The target is SMI1/KNR4 family protein from Escherichia coli, possibly a single domain of it: MAIEISHGISNLDIEKISSLYGITFPNSYINFLSNYNGLFIGSNSYCSIPCLKVDDGEIEFQELYGINTSNPLFDLTKVNNIRDEIVVFKQPFIIGADPVDNFFLFSGNKNDAAIYYWDRTHIHFGDGFDYHEVNEEGNIYMIFEDFSDFYNAIISNVGGENNIIKVIF
The starting binder, a minibinder: MSDFLKYLLFMLRVESSKIESAKEKLEAFLDSLAESDDDPPDEEAIYEFYSLAREYNKAEFGYKFLLKKFFKKLKEESK

Backbone model:
């Protein structure tokens, strides 16, 4: 399974996006953007990440978006046009997705480095199983305490860094 | 059939609609490219093709992914 990454970008470009969206990115996410600036599980595939908060015990992951990518389909600004739908957070910021556009995001709250999962399609909603962790609908979950843990879970579940291929997005 | 399976069928219809929308965009682009007599596609046209093809492929894969979830849940409920 090939893991595609893009070109890293300058801290100046990262700071422009941070300022535009009113969010302070954690250092681990800054390092990801600086070195890779986008990640995609190739061949129209995904990986599974263990998650005890959902009925099936796992969620799926396909991509992390980048800044100023050559292909605008991977661009953070395009996906964040819908951030206003996440009403439980004031300054949410979408960073990644599964195959059906359930999203991974930061809350945007100062000093909150956690990764949240937004199950927009309710594909993890089981009969009589409902976590009211973040919102009343029970479809937004805190899944990792920081981006570093999230990134390491992705890499672990795709067989490690040996599968990484640098491409141009 | 359970309410959850009915909801998954609804989600399959949503993904099917995305497939149709993405296919229409791709076909419109290919038609416009075919009408450009004697002009080879430039680098911008190639990137647009990849972008539209990705949108189509992603929607089609999302449908397949949901279908897998549906059959898994159907099997679990048949026990």
Every structure and every verdict on binding here is computed from a modelled interface; nothing is measured.

The working design is, for now, the starting binder. Ser2, at the beginning of its first helix, has no steady contact with the target. What happens to predicted affinity with p.Ser2Lys, which puts a long, positively charged side chain there?

Predicted affinity increases, and the replacement is kept. Lys2 still makes no steady contact of its own. Elsewhere, the binder's Lys58 now rests against the target's Phe40, while Tyr7 loses its packing on Thr121. These contacts don't explain the gain; a general attraction between the added positive charge and an acid-rich target is only a possibility.

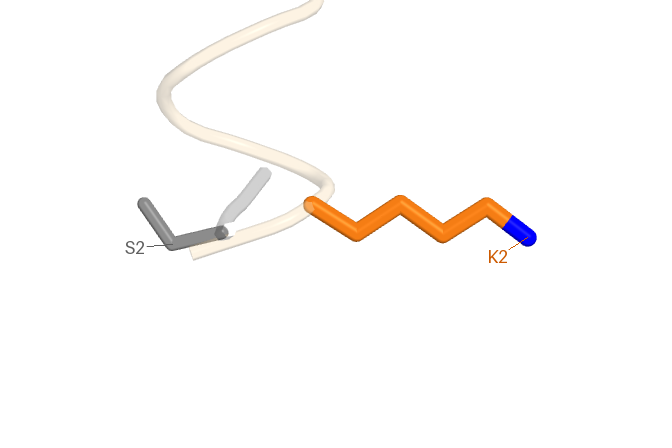
p.Ser2Lys, with the old binder laid onto the new pose, the old side chain gray and the new one orange; no target residue is close enough to be drawn in blue. These views use one predicted model apiece and draw its polar contacts as dashes; a bond that most other predictions lack is treated as absent in the text.

Leu66, on the second helix, lies against the target's Val100. The next candidate is p.Leu66Trp, exchanging a medium-sized greasy side chain for a large aromatic one. Does the extra surface help?

Predicted affinity is far lower, so Leu66 stays. The model finds no dependable placement for the candidate, and no new contacts can be read. A likely reason is size: Trp may be too bulky for the space Leu fills.

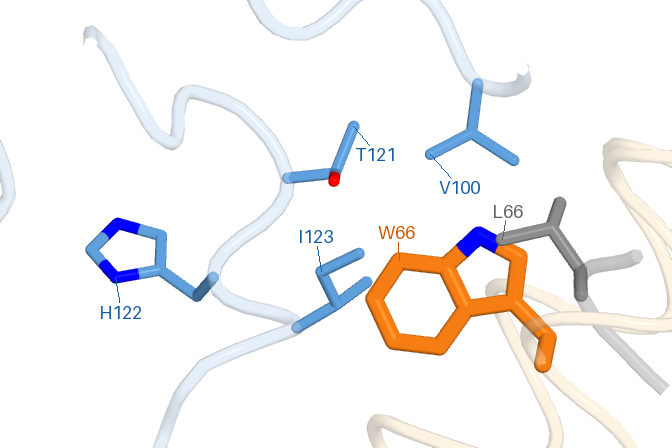
p.Leu66Trp, with the target's Val100, Thr121, His122 and Ile123 drawn.

Two lysines on the second helix face target acids. Lys58 packs on Phe40 and forms a salt bridge with Glu63; Lys69 forms salt bridges with Asp56 and Glu60. What does p.Lys58Phe + p.Lys69Ile do, turning both into uncharged, hydrophobic residues?

Predicted affinity decreases sharply, and both lysines remain. Again the model offers no trustworthy pose. Losing two positive charges opposite acidic residues is the probable cause, though the pair cannot show which loss matters more.

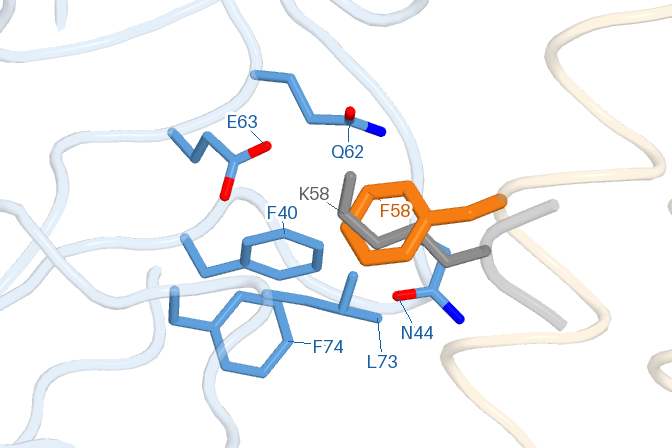
p.Lys58Phe, with the target's Phe40, Asn44, Gln62, Glu63, Leu73 and Phe74 drawn.

Tyr7, on the first helix, packs on the target's His122. Phe65, on the second, lies among Tyr46, Glu60, Pro99, Val100 and Ile123. How does the candidate p.Tyr7His + p.Phe65Leu, with a smaller side chain at each position, compare?

Its predicted affinity is higher, and both replacements join the working design. His7 keeps its contact with His122 and adds a side-chain hydrogen bond to the backbone of Thr121. Leu65 touches less than Phe did, keeping Glu60 and Pro99. Meanwhile, the binder's Arg54 reaches Phe169, and Lys58 gains Gln62 and Pro99. The new hydrogen bond may contribute, but the two replacements are not separated.

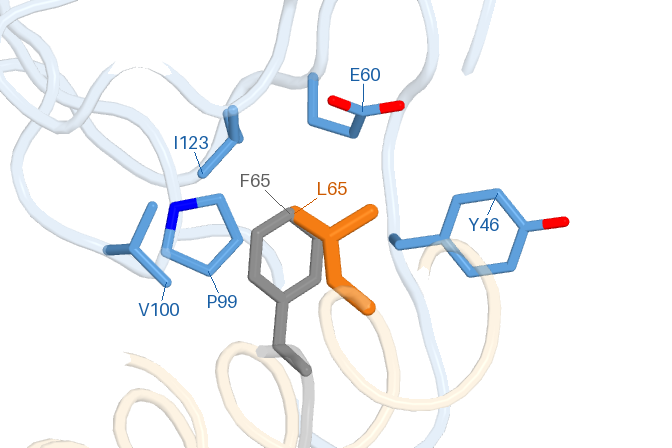
p.Phe65Leu, with the target's Tyr46, Glu60, Pro99, Val100 and Ile123 drawn.

Phe61, on the second helix, packs on the target's Ser45, Tyr46, Gln62 and Pro99, a largely polar neighborhood. Would p.Phe61His, still aromatic but able to hydrogen-bond, suit it better?

Predicted affinity is essentially unchanged, and Phe61 is retained. His61 keeps all four packing contacts, adds Asn44, and hydrogen-bonds to the side chains of Asn44 and Gln62 and to the backbone of Asn44 and Ser45. The added polar contacts may be offset by giving up a more hydrophobic ring.

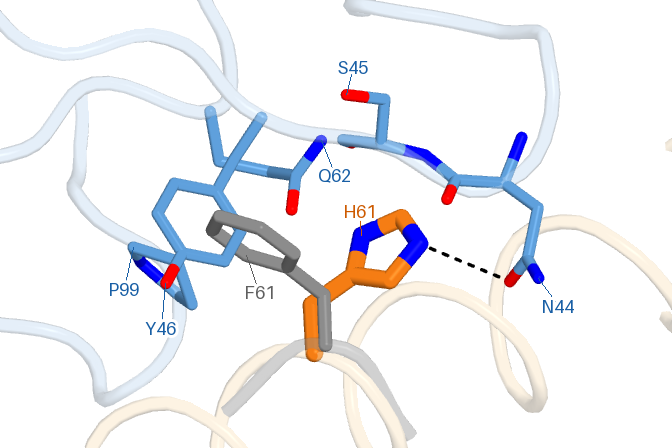
p.Phe61His, with the target's Asn44, Ser45, Tyr46, Gln62 and Pro99 drawn.

His7 now hydrogen-bonds to Thr121's backbone and packs on His122, while Glu55, on the second helix, lies against the target's Leu73. What follows from p.His7Thr + p.Glu55Arg, a smaller side chain at one site and a reversed charge at the other?

Predicted affinity falls a long way, and neither replacement is carried forward. With no reliable pose for the candidate, there are no new contacts to inspect. The shortened side chain at 7 and the switched charge at 55 are both suspects, and this pair cannot choose between them.

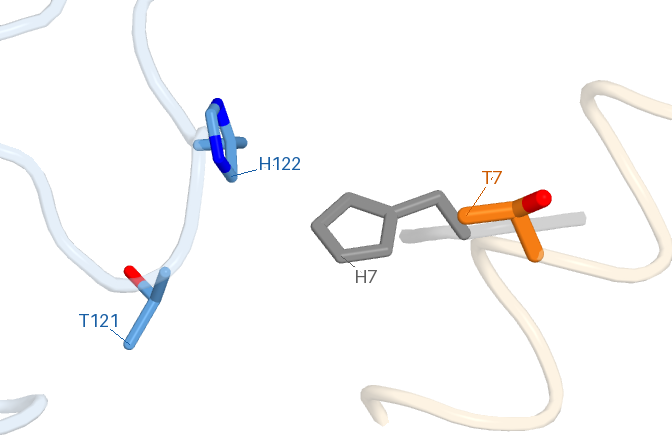
p.His7Thr, with the variant laid onto the earlier design's pose and the target's Thr121 and His122 drawn.

Phe4, near the start of the first helix, packs on the target's Phe125. Tyr47, early in the second helix, packs on Ile168. How does the working design respond to p.Phe4Lys + p.Tyr47Ile?

Predicted affinity stays about where it was, so neither is adopted. Lys4 still touches Phe125, forms a salt bridge with Asp55, and hydrogen-bonds to the backbone of Ile123 and Phe125. Ile47 only grazes Ser70. Elsewhere, the binder's Tyr50 gains a hydrogen bond to Glu4, and Glu15 loses Val100. Gains at 4 may balance losses at 47, but the pair leaves that open.

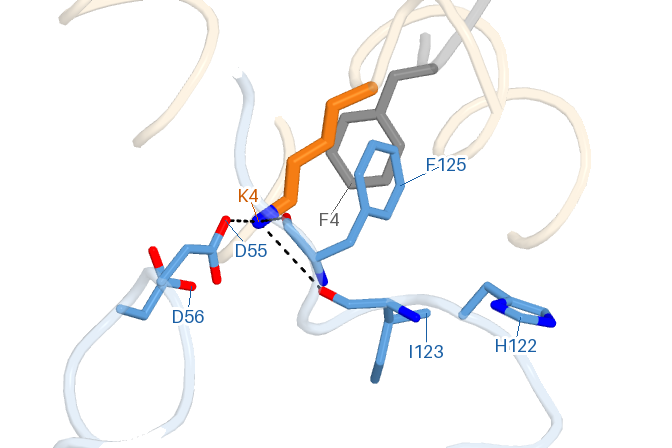
p.Phe4Lys, with the target's Asp55, Asp56, His122, Ile123 and Phe125 drawn.

Position 7 returns with a different partner. His7 has the same contacts with Thr121 and His122, and Ser51, on the second helix, hydrogen-bonds to the target's Asn71. Is p.His7Thr + p.Ser51Asp an improvement?

Predicted affinity is lower, and His7 and Ser51 stay. Thr7 has only a marginal contact with Thr121. Asp51 hydrogen-bonds to Ser70 and packs on Asn71, so that side remains engaged. The smaller Thr probably gives up much of what His reached, although Asp51 could also share the blame.

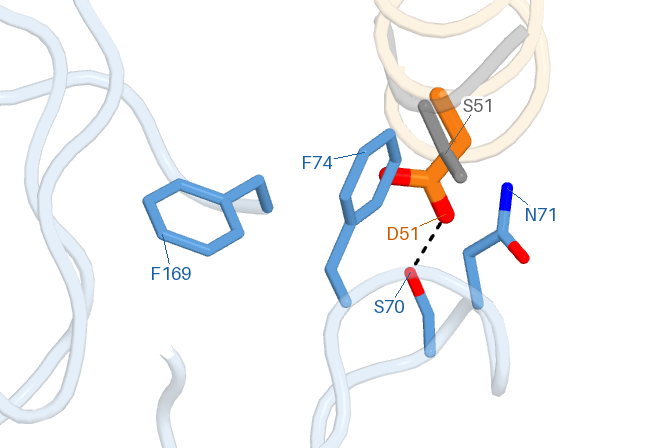
p.Ser51Asp, with the target's Ser70, Asn71, Phe74 and Phe169 drawn.

On the second helix, Ala53 has no steady target contact and Asn57 just brushes Ser43. The next candidate is p.Ala53Asn + p.Asn57Val, which makes one position more polar and the other more hydrophobic. Which way does the prediction move?

Predicted affinity increases, and both replacements enter the working design. Val57 packs on the target's Phe40 and Ser43, while Asn53 makes only faint contact with Met1. The binder's Arg54 gains Glu4, and Phe61 shifts from Tyr46 toward Ile41 and Gly42. There are losses too: His7 no longer packs on His122, and Lys18 gives up a salt bridge with Asp101. Val's hydrophobic contact with Phe40 is a plausible source of the gain, but the pair was not split.

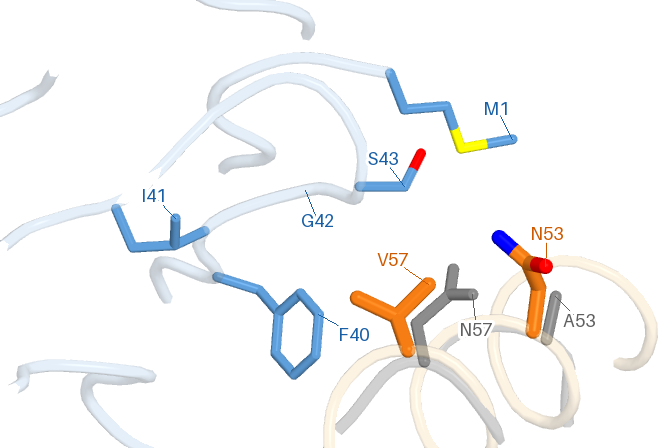
p.Asn57Val and p.Ala53Asn, with the target's Met1, Phe40, Ile41, Gly42 and Ser43 drawn.

Lys69 now forms salt bridges with Asp55 and Asp56, hydrogen-bonds to Ile123's backbone and packs on Ile123. Nearby, Lys72 forms a salt bridge with Asp56. What is the effect of p.Lys69Asn + p.Lys72Arg, which removes one positive charge and keeps the other?

Predicted affinity decreases, and both lysines are retained. Asn69 merely skims Asp56, Ile123 and His124. Arg72 bridges both Asp55 and Asp56, yet the candidate still falls behind. Neutral Asn cannot replace the salt bridges of Lys69, which is the likely weakness, though Arg72 changes alongside it.

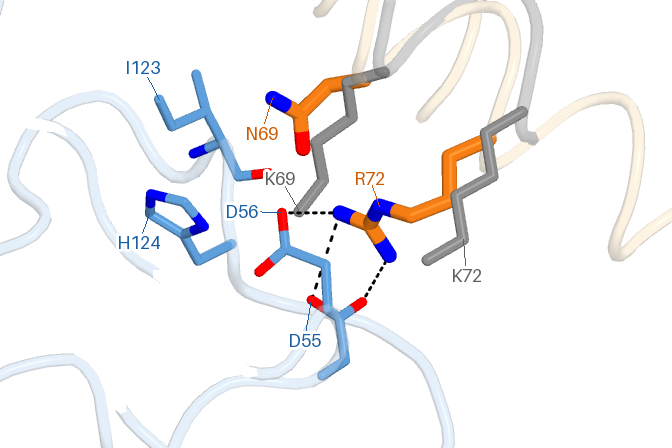
p.Lys69Asn and p.Lys72Arg, with the target's Asp55, Asp56, Ile123 and His124 drawn.

Tyr47 packs on Ile168, and Gly62, farther along the same helix, slightly touches Pro99 and Val100. How does the interface take p.Tyr47Met + p.Gly62Ile, a flexible side chain at 47 and a branched one where there was none?

Predicted affinity drops steeply, and the candidate is set aside. The binder sits differently on the target: Met47 now packs on Asn71, and Ile62 on Val100 and His124. Added bulk at 62 may force this shift, but the pair does not prove it.

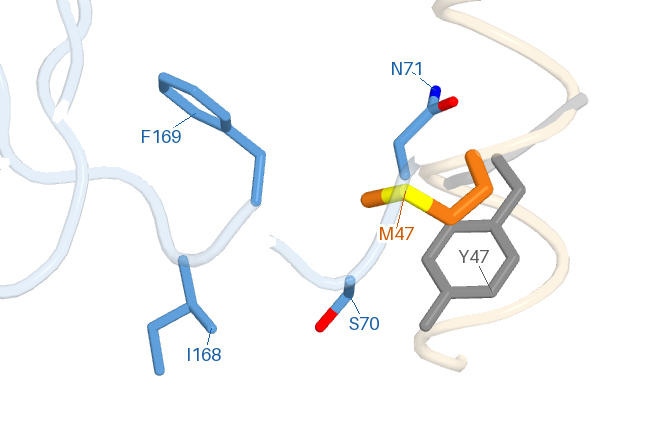
p.Tyr47Met, with the old binder laid onto the new pose and the target's Ser70, Asn71, Ile168 and Phe169 drawn.

Lys69 can also be changed alone. Its salt bridges with Asp55 and Asp56 and its contacts with Ile123 are as before. What does p.Lys69Ser, short and uncharged, do?

The result is a much lower predicted affinity, and Lys69 stays. Ser69 keeps only packing on Ile123. The binder's Lys72 picks up a salt bridge with Asp55, but Arg54 loses Glu4 and Phe61 loses Ile41. With no other replacement involved, the loss of Lys69's charge and reach is the best inference.

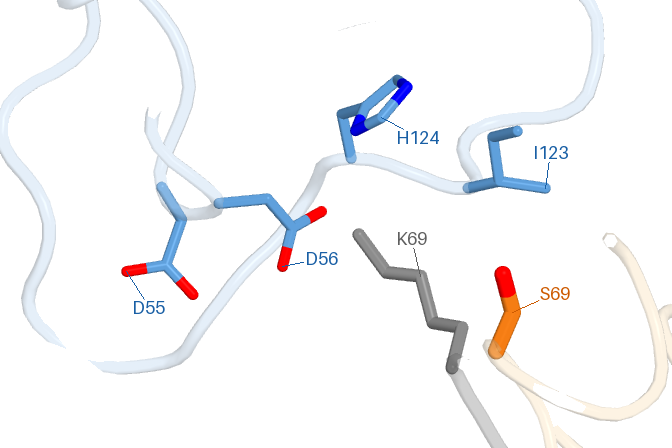
p.Lys69Ser, with the target's Asp55, Asp56, Ile123 and His124 drawn.

Since Phe61 has shifted, packing on Ile41, Gly42, Ser43, Gln62 and Pro99, p.Phe61His can be asked again. Does the new setting alter the answer?

Predicted affinity is still about the same, and Phe61 remains. His61 packs on Ile41, Gln62 and Pro99, and hydrogen-bonds to Gln62 and to the backbone of Gly42 and Ser45. As before, polar contacts seem to substitute for some hydrophobic packing without a net advantage.

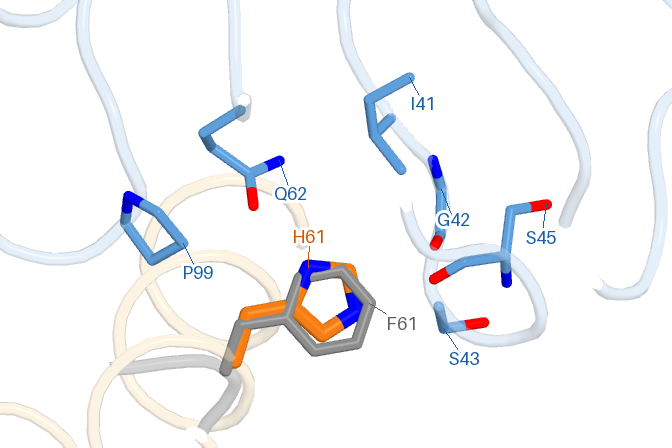
p.Phe61His, with the target's Ile41, Gly42, Ser43, Ser45, Gln62 and Pro99 drawn.

Another pair also comes back: p.Phe4Lys + p.Tyr47Ile. In the present working design, Phe4 packs on Ile123 and Phe125, and Tyr47 on Ile168. Is the pair more valuable here?

There is no real change in predicted affinity, and neither replacement is taken up. Lys4 keeps Phe125 but loses Ile123, this time without a salt bridge; Ile47 still packs on Ile168. The binder's Leu8 gains Phe125, which may help make up for the smaller contact at 4.

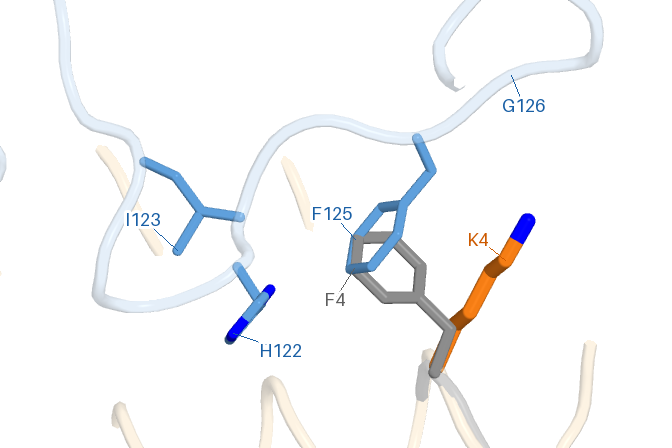
p.Phe4Lys, with the target's His122, Ile123, Phe125 and Gly126 drawn.

Now two familiar replacements meet in p.Tyr47Ile + p.Phe61His. Tyr47 packs on Ile168, and Phe61 on Ile41, Gly42, Ser43, Gln62 and Pro99. Do they achieve more together?

Predicted affinity holds level, so the working design is unaltered. Ile47 keeps Ile168. His61 retains Ile41, Gln62 and Pro99, with hydrogen bonds to Gln62 and Ser45's backbone. Both sites preserve substantial contact, which fits the flat result.

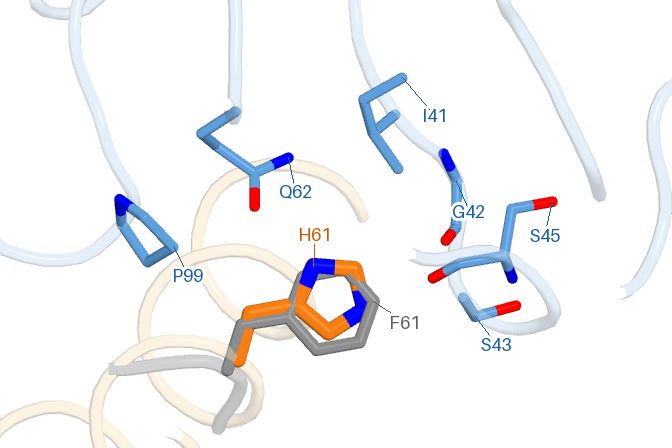
p.Phe61His, with the target's Ile41, Gly42, Ser43, Ser45, Gln62 and Pro99 drawn.

Glu15, on the first helix, packs on Val100, and Tyr47 on Ile168. What changes with p.Glu15Gln + p.Tyr47Val, removing a negative charge and trimming an aromatic side chain?

Very little: predicted affinity is about equal, and the original residues stay. Gln15 lightly touches Pro99 and Val100, while Val47 still packs on Ile168. Glu15 has no charged partner in the model, so losing its charge may cost little.

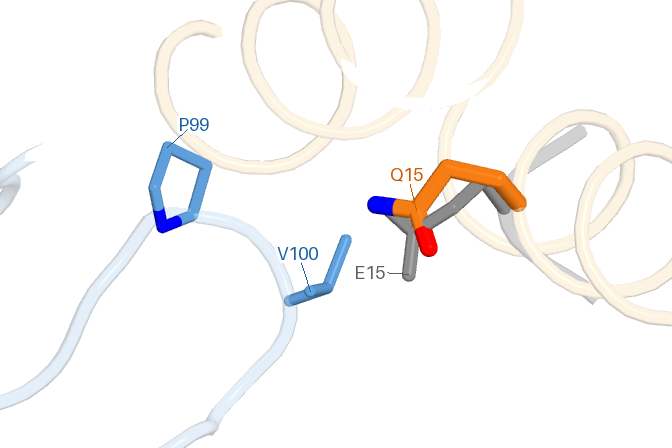
p.Glu15Gln, with the target's Pro99 and Val100 drawn.

Phe4 packs on Ile123 and Phe125, and Tyr47 on Ile168. Consider p.Phe4Asp + p.Tyr47Ala: a negative charge at one site, a very small side chain at the other. Does the interface tolerate both?

It appears to, with predicted affinity neither clearly higher nor lower; the replacements are not kept. Asp4 still packs on Ile123, and Ala47 on Ile168. His7 and Leu8 both gain Ile123, while Phe61 loses Ile41 and Gln62 and Lys69 loses its bridge to Asp55. Neighboring contacts may compensate for what is lost.

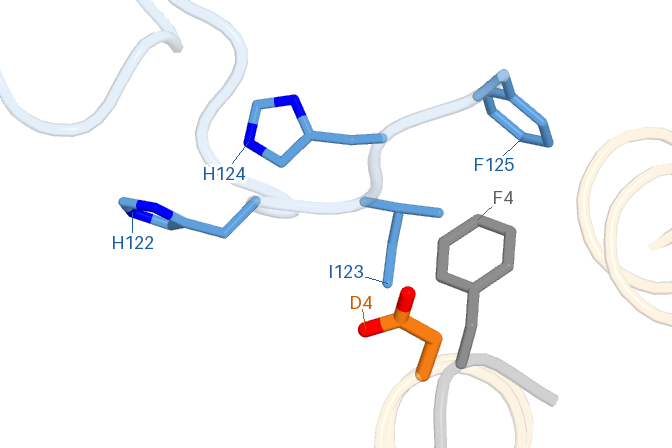
p.Phe4Asp, with the target's His122, Ile123, His124 and Phe125 drawn.

The best design overall is therefore the working design carrying p.Ser2Lys + p.Tyr7His + p.Ala53Asn + p.Asn57Val + p.Phe65Leu. Its predicted affinity is far higher than the starting binder's: MKDFLKHLLFMLRVESSKIESAKEKLEAFLDSLAESDDDPPDEEAIYEFYSLNREYVKAEFGYKLLLKKFFKKLKEESK

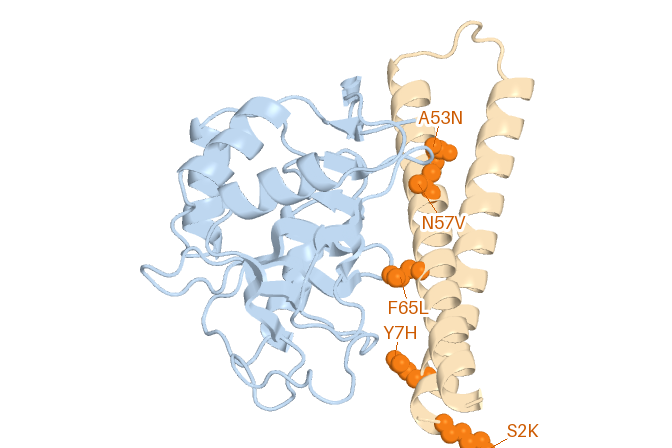
The whole final complex, with the target pale blue, the binder pale orange and the side chains that differ from the start shown as orange spheres.

What, then, does this target want from a binder? The predictions most clearly favor a long, positively charged side chain at 69, facing the target's Asp55 and Asp56: Ser alone is much worse, and Asn and Ile also lose in pairs. Lys58, near Glu63 and Asp101, probably matters for the same reason, but it was changed only alongside Lys69. At 66, the predictions favor Leu against Val100 and advise against Trp.

Other lessons carry more doubt. His at 7, bonded to Thr121's backbone, looks preferable to Thr, though each comparison includes another replacement. Leu at 65 and a small hydrophobic Val at 57, against Phe40, belong to pairs that gained. Lys2 helps by itself, for reasons the contacts leave unclear.

Some positions are forgiving. Phe and His perform alike at 61, where an aromatic side chain can pack and His can also hydrogen-bond. Position 4 accepts Phe, Lys or Asp, and 47 accepts Tyr, Ile, Val or Ala, in the pairs tried. What the predictions favor avoiding is the loss of positive charge opposite the acidic patch and, more tentatively, added bulk at 62 or a reversed charge at 55.